Redesigning a minibinder against a bacterial DUF771 domain-containing protein

Target sequence: MAELTVKIPIPDFTKALYDQAQQSIIGQSWTITDLRKWLGGKSVTWIKSNILYNPKYSHEIAAMEAKGQIHVSTGKGNAWRFKATTMAEFIEQHYEEFDWKGK

Starting binder: NPPGEYSDGYRRWRRERLRELRANIAENEEDQREIEELKRKVNAKIREIRASGDGSPEARRAIAVLRSQMEELQAWYAETEEEIAALEREIAQ

Structure prediction before any mutation:
């Protein structure tokens, strides 16, 4: 009589591990150097080309700026600031679309 | 300065320093090529939106965002020009 097709959801341990990793960066404000480290050492040029100034994502980046999740000062020597959880989610969502062959 | 007044270590350091400066110029020139490619992509996206005939507030906002990106790309290019000029001055010393 044992039916193995029971539809009770098995706990999604992959999602639970992902959520735990997100919690490790909650509240963090990333500089461009922190974002580089998160991306495995990609250059600032790579980040600008693939993410910040890529017109494919221009609407998303503008929305993040409007919500205060991305900041850039307008003067010389100013730094980028990112809400870490927002940027990590963006990168996870678009990972396969980036040009990883680039520097 | 007369030949022989500088140590071999100094001459090696100077040669390596010049190599570094020229490499940094080349990196900035590579950035300039990337910036020009991004400018082409931004302009192409603006033309695509205009050609669609979409005059909605959303379309106008999308174009405004793309124009702002163009300004940022122009500022980035200006930064590469300043860096190259500074590196060239250091080479000339």
């Amino acid at each position: 009589m044992a039916e193995l097709t029971v539809k009770i959801p098995i706990p999604d341990f992959t999602k639970a591990l992902y959520d735990q990793a997100q919690q490790s960066i909650i509240g963090q404000s990333w500089t461009i150097t922190d974002l580089r480290k998160w991306l495995g050492g990609k250059s600032v040029t790579w980040i600008k080309s693939n993410i910040l100034y890529n017109p494919k994502y221009s609407h998303e980046i503008a929305a993040m700026e409007a919500k205060g999740q991305i900041h850039v000062s307008t003067g010389k020597g100013n730094a980028w600031r990112f809400k870490a959880t927002t940027m990590a989610e963006f990168i996870e969502q678009h990972y396969e679309e980036f040009d990883w062959k680039g520097k | 300065n007369p030949p022989g007044e500088y140590s071999d270590g100094y001459r090696r350091w100077r040669r390596e320093r010049l190599r570094e400066l020229r490499a940094n110029i080349a990196e900035n020139e590579e950035d300039q090529r990337e910036i020009e490619e991004l400018k082409r992509k931004v302009n192409a996206k603006i033309r695509e939106i205009r050609a669609s005939g979409d005059g909605s507030p959303e379309a106008r906002r999308a174009i405004a965002v793309l124009r702002s990106q163009m300004e940022e790309l122009q500022a980035w290019y200006a930064e590469t020009e300043e860096e190259i000029a500074a590196l060239e001055r250091e080479i000339a010393q």

All structures and outcomes described here are computed, and none has been measured.

1. D31V+L38F+L66N replaces binder residues that touch the target's Thr45 (by a hydrogen bond), Ser49 and Tyr53, and Pro55, respectively. The variant ranks worse than the starting design. It cannot be placed reliably on the target, so the contacts offer no explanation.

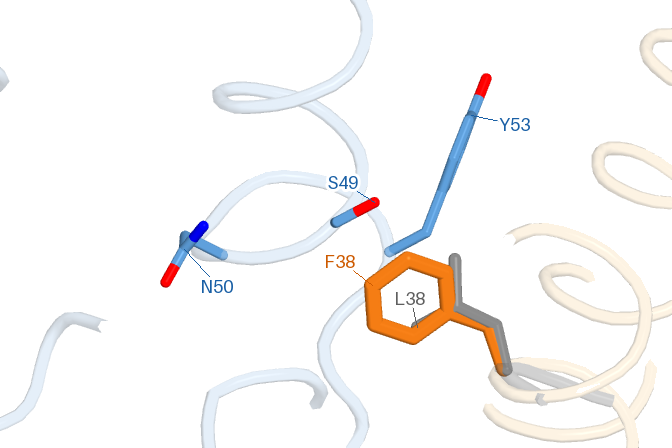
L38F overlaid on the earlier pose by target Ser49, Asn50 and Tyr53, with the old side chain gray, the new orange and the target blue. The close-ups each come from a single predicted structure, whose polar contacts are dashed; the text follows the consensus of the predictions, so the two can differ.

2. E58S changes Glu58, which lies on the binder's second helix and has no stable contact with the target. The prediction is essentially unchanged, and the starting design stays. Serine makes no lasting contact either, which probably explains the tie.

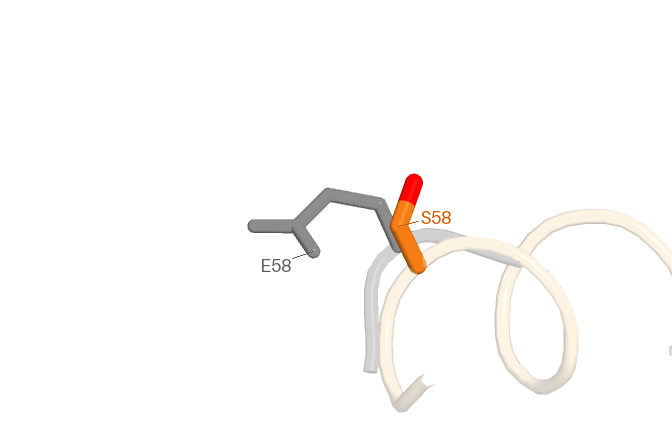
E58S, with no target residue near enough to show.

3. E34I removes a first-helix glutamate that lies against target Thr45 and Ser49 and hydrogen-bonds to the latter. It comes out far ahead in the prediction and becomes the best design so far. Ile34 only grazes those residues, and binder Asp31 loses its hydrogen bond to Thr45, but binder Lys45, Ile49 and Val65 gain contacts with target Pro55, His59 and Ile61, respectively. A shorter, uncharged side chain may let the helices settle better elsewhere.

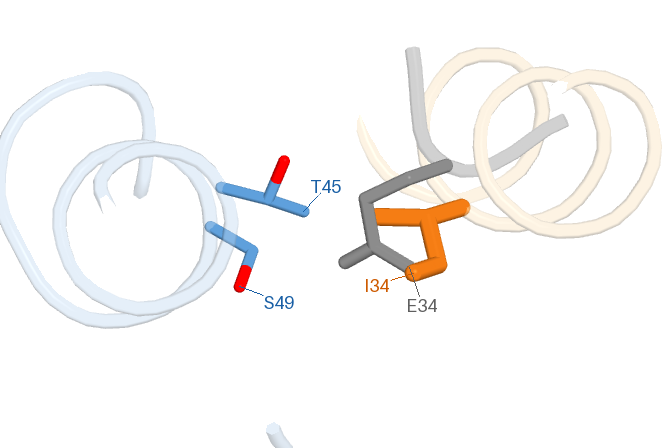
E34I beside target Thr45 and Ser49.

4. E72R reverses the charge of a second-helix residue that touches and hydrogen-bonds to target Tyr53. The replacement is predicted to improve binding and is kept alongside E34I. Arg72 still meets Tyr53 and forms a salt bridge with target Glu65, a plausible source of the gain. The binder shifts, restoring its Asp31 bond to target Thr45 while giving up contacts with target His59 and Ile61.

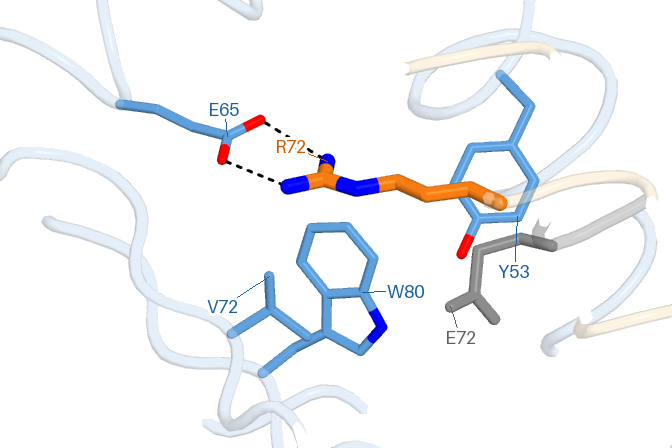
E72R among target Tyr53, Glu65, Val72 and Trp80.

5. V65Y enlarges a second-helix valine that rests on target Ser58 and Ala62. It scores far below the best design so far. Tyrosine keeps both partners and adds target Ile61, so the contacts alone do not explain the drop. Perhaps the ring fits poorly with these neighbors in this pose.

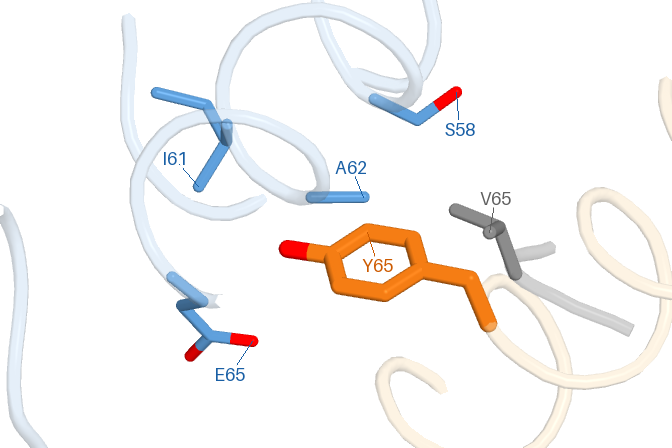
V65Y near target Ser58, Ile61, Ala62 and Glu65.

6. E58S is tried on the design carrying E34I+E72R, where binder Glu58 still lacks a stable target partner. The two rank about level, and glutamate stays. Serine again finds no partner, suggesting that this position matters little to the interface.

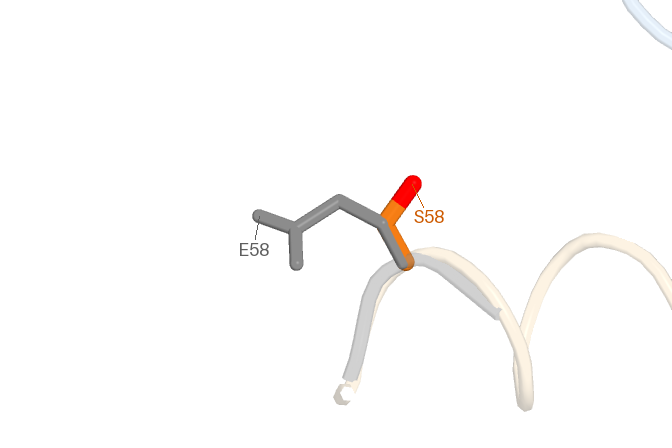
E58S, with no target residue within drawing range.

7. I34M+L38E+L66A alters binder Ile34, which brushes target Thr45 and Ser49, and two leucines resting on target Ser49 and Pro55. The calculation strongly disfavors it and yields no dependable pose. Trading the leucines for a charge and a methyl group may strip away nonpolar packing.

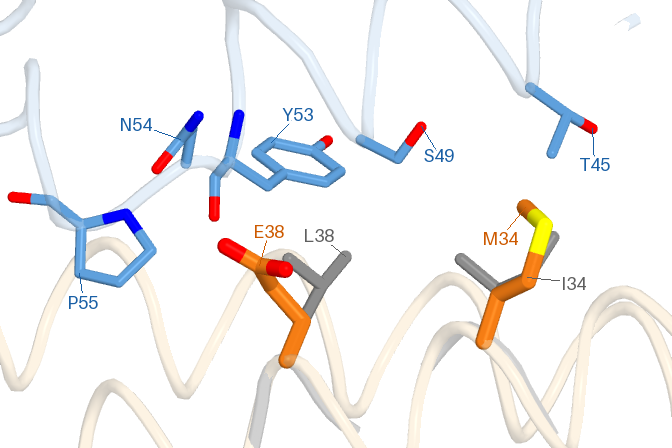
L38E+I34M overlaid on the earlier pose by target Thr45, Ser49, Tyr53 and Pro55.

8. I34M alone replaces the isoleucine that skims target Thr45 and Ser49. It comes out behind in the prediction, although methionine sits more fully against Ser49. Since glutamate also trails isoleucine, this site may suit a compact, branched side chain better than a long, flexible one.

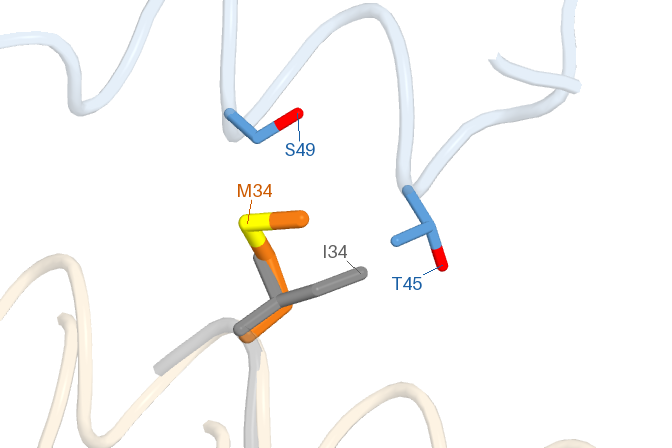
I34M next to target Thr45 and Ser49.

9. L38A+L66R+E79T changes the leucines on target Ser49 and Pro55, plus a glutamate just reaching target Lys48. The variant ranks far worse. The binder sits differently, with its Ala38 on target Pro55, its Arg66 without a stable partner and its Thr79 grazing target Thr74. Losing both leucines may unseat the earlier arrangement.

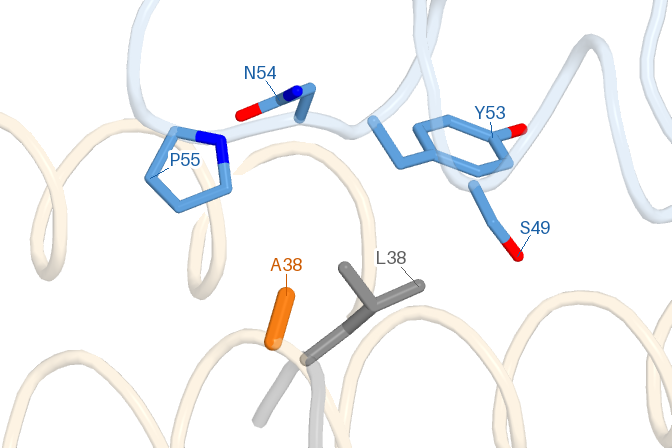
L38A with target Ser49, Tyr53, Asn54 and Pro55.

10. L38W+K41R+Q69L replaces binder residues lying against target Ser49, Pro55 and Tyr53, respectively. Together they are predicted to impair binding severely. No reliable complex emerges. Tryptophan may be too bulky, or the glutamine's polar amide may be missed, but this trial cannot separate the effects.

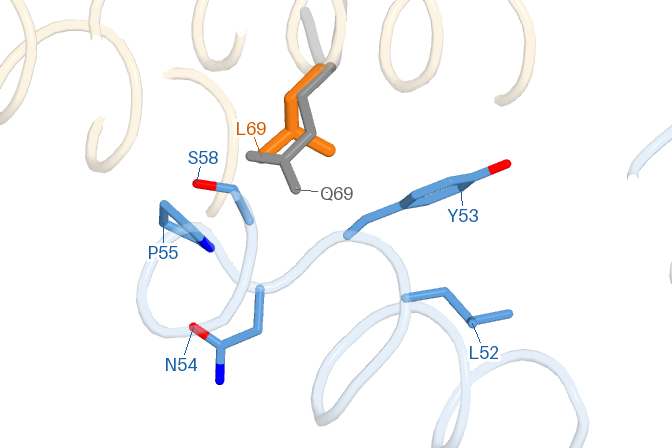
Q69L near target Leu52, Tyr53, Pro55 and Ser58.

11. L66R alone replaces the second-helix leucine that covers target Pro55. It scores below the best design so far. Arg66 hydrogen-bonds to the Pro55 backbone and touches target Ser58, to which binder Gln69 gains a hydrogen bond. These polar contacts apparently do not repay the loss of leucine against the nonpolar proline ring.

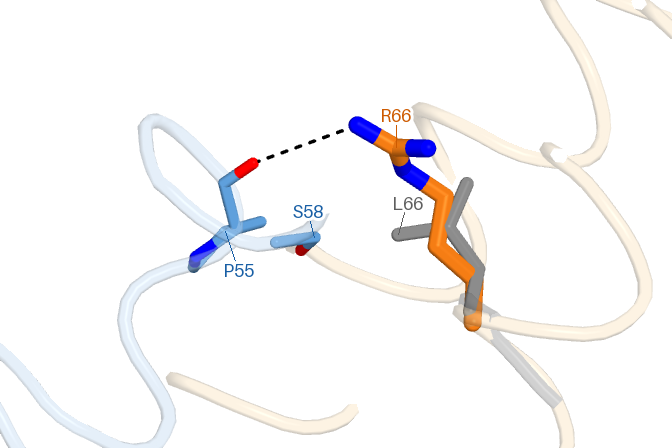
L66R beside target Pro55 and Ser58.

12. D31N+L38R+E82P changes the aspartate bonded to target Thr45, the leucine on target Ser49 and a glutamate in glancing contact with target Lys76. The variant falls far behind in the prediction, and its placement is uncertain. Proline may disrupt the second helix, and arginine may be a poor substitute for a packed leucine.

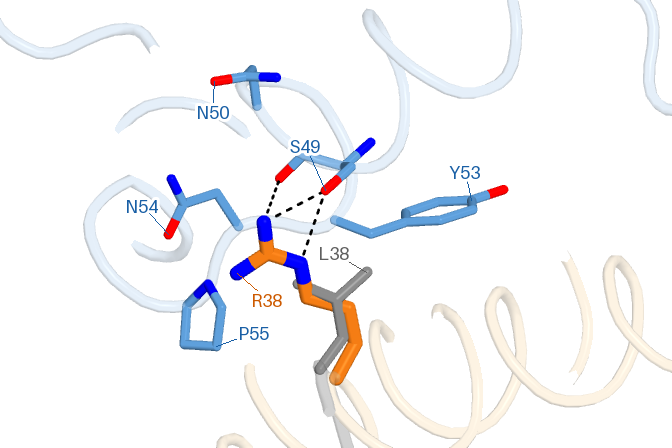
L38R among target Ser49, Asn50, Tyr53 and Pro55.

13. R72K+L73A+E79S replaces binder Arg72 and Leu73, both on target Tyr53, and the glutamate brushing target Lys48. Arg72 also pairs with target Glu65. This set is heavily disfavored by the calculation. The binder adopts another pose in which none of the new residues holds a contact, possibly because the packing around Tyr53 has been thinned.

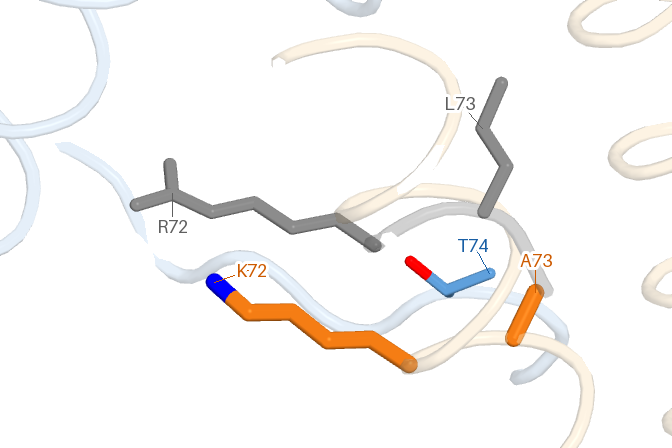
R72K+L73A with target Thr74, the earlier binder overlaid on the variant's pose.

14. L73G removes a second-helix side chain that leans on target Tyr53. It ranks far worse, and no trustworthy pose is found. Glycine offers the aromatic ring no side chain and tends to destabilize helices, so either effect could be responsible.

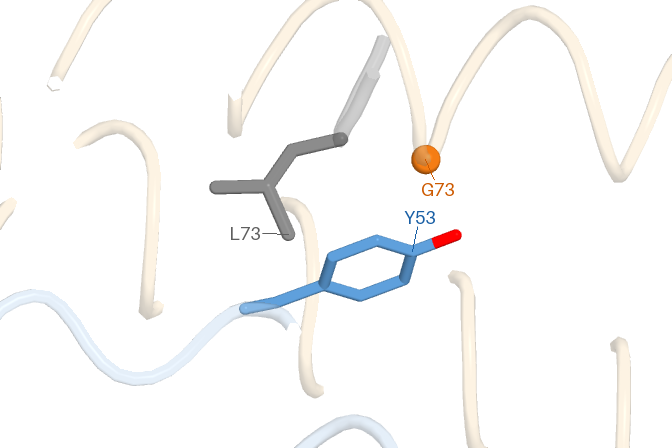
L73G beside target Tyr53.

15. L38V+K41E+E79Q alters the leucine on target Ser49, the lysine on target Pro55 and the glutamate skimming target Lys48. The result scores far below the best design so far. Yet Val38 touches target Ser49 and Tyr53, Glu41 still meets Pro55, and Gln79 grazes target Gly77 and Asn78. These contacts give no clear reason for the loss.

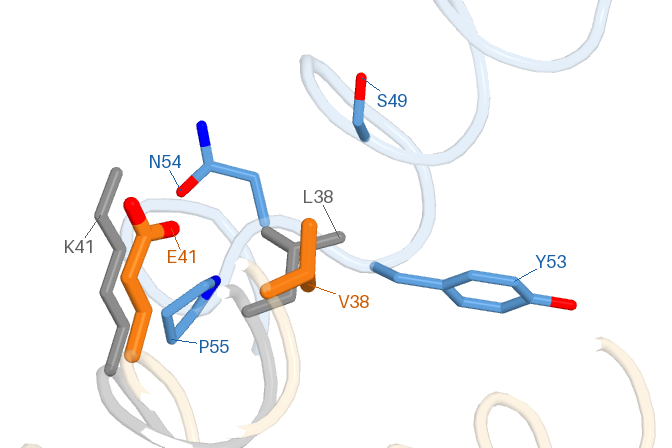
L38V+K41E with target Ser49, Tyr53, Asn54 and Pro55.

16. V42I+V65Y+Q69N changes the valine on target Pro55, the valine on target Ser58 and Ala62, and the glutamine on target Tyr53. The calculation favors this combination, and it is kept. Ile42 and Asn69 retain those partners, while Tyr65 reaches target Ser58, Ile61, Val72 and Trp80. Both Tyr65 and Asn69 hydrogen-bond to the backbone of target Leu52. The pose shifts, gaining contacts with target His59 and Ala66 but losing the salt bridge to target Glu65. Since V65Y alone ranks far worse, its companions probably help accommodate the ring, perhaps through the shorter side chain at position 69.

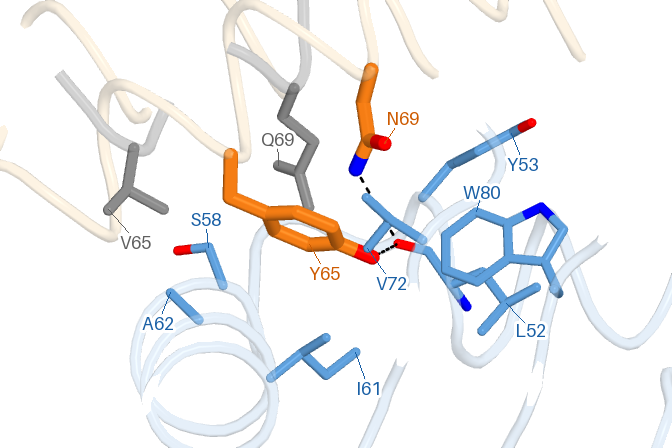
V65Y+Q69N among target Leu52, Tyr53, Ser58, Ile61, Val72 and Trp80.

The best design overall carries E34I+V42I+V65Y+Q69N+E72R, ranks far better than the start and has a confidently predicted interface.

Final binder: NPPGEYSDGYRRWRRERLRELRANIAENEEDQRIIEELKRKINAKIREIRASGDGSPEARRAIAYLRSNMERLQAWYAETEEEIAALEREIAQ

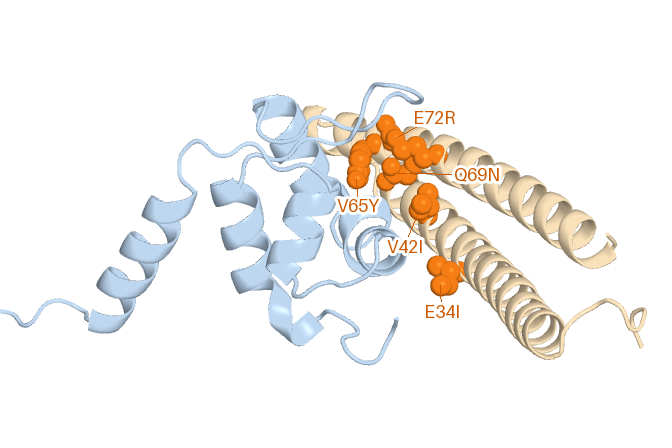
The final complex, with the target pale blue, the binder pale orange and side chains that differ from the start as orange spheres.

The predictions favor a binder that covers target Tyr53 and Pro55 with hydrocarbon surface. Binder Leu38, Leu73 and Trp76 surround Tyr53 together with Asn69 and Arg72, while binder Ile42, Leu66, Lys41 and Lys45 lie against Pro55. Polar contacts complement this packing: binder Asp31 bonds to target Thr45, and binder Arg72 ends up bonded to the backbone of target Ser73.

On the binder, the calculation prefers compact, nonpolar isoleucine at 34 and arginine over glutamate at 72. It favors tyrosine at 65 only in company with Ile42 and the short amide of Asn69. It disfavors methionine at 34, arginine at 66 and glycine at 73, as well as every combination that replaces Leu38, although that position is never changed alone. Added contacts do not by themselves ensure better predicted binding, so each side chain should be judged together with its neighbors.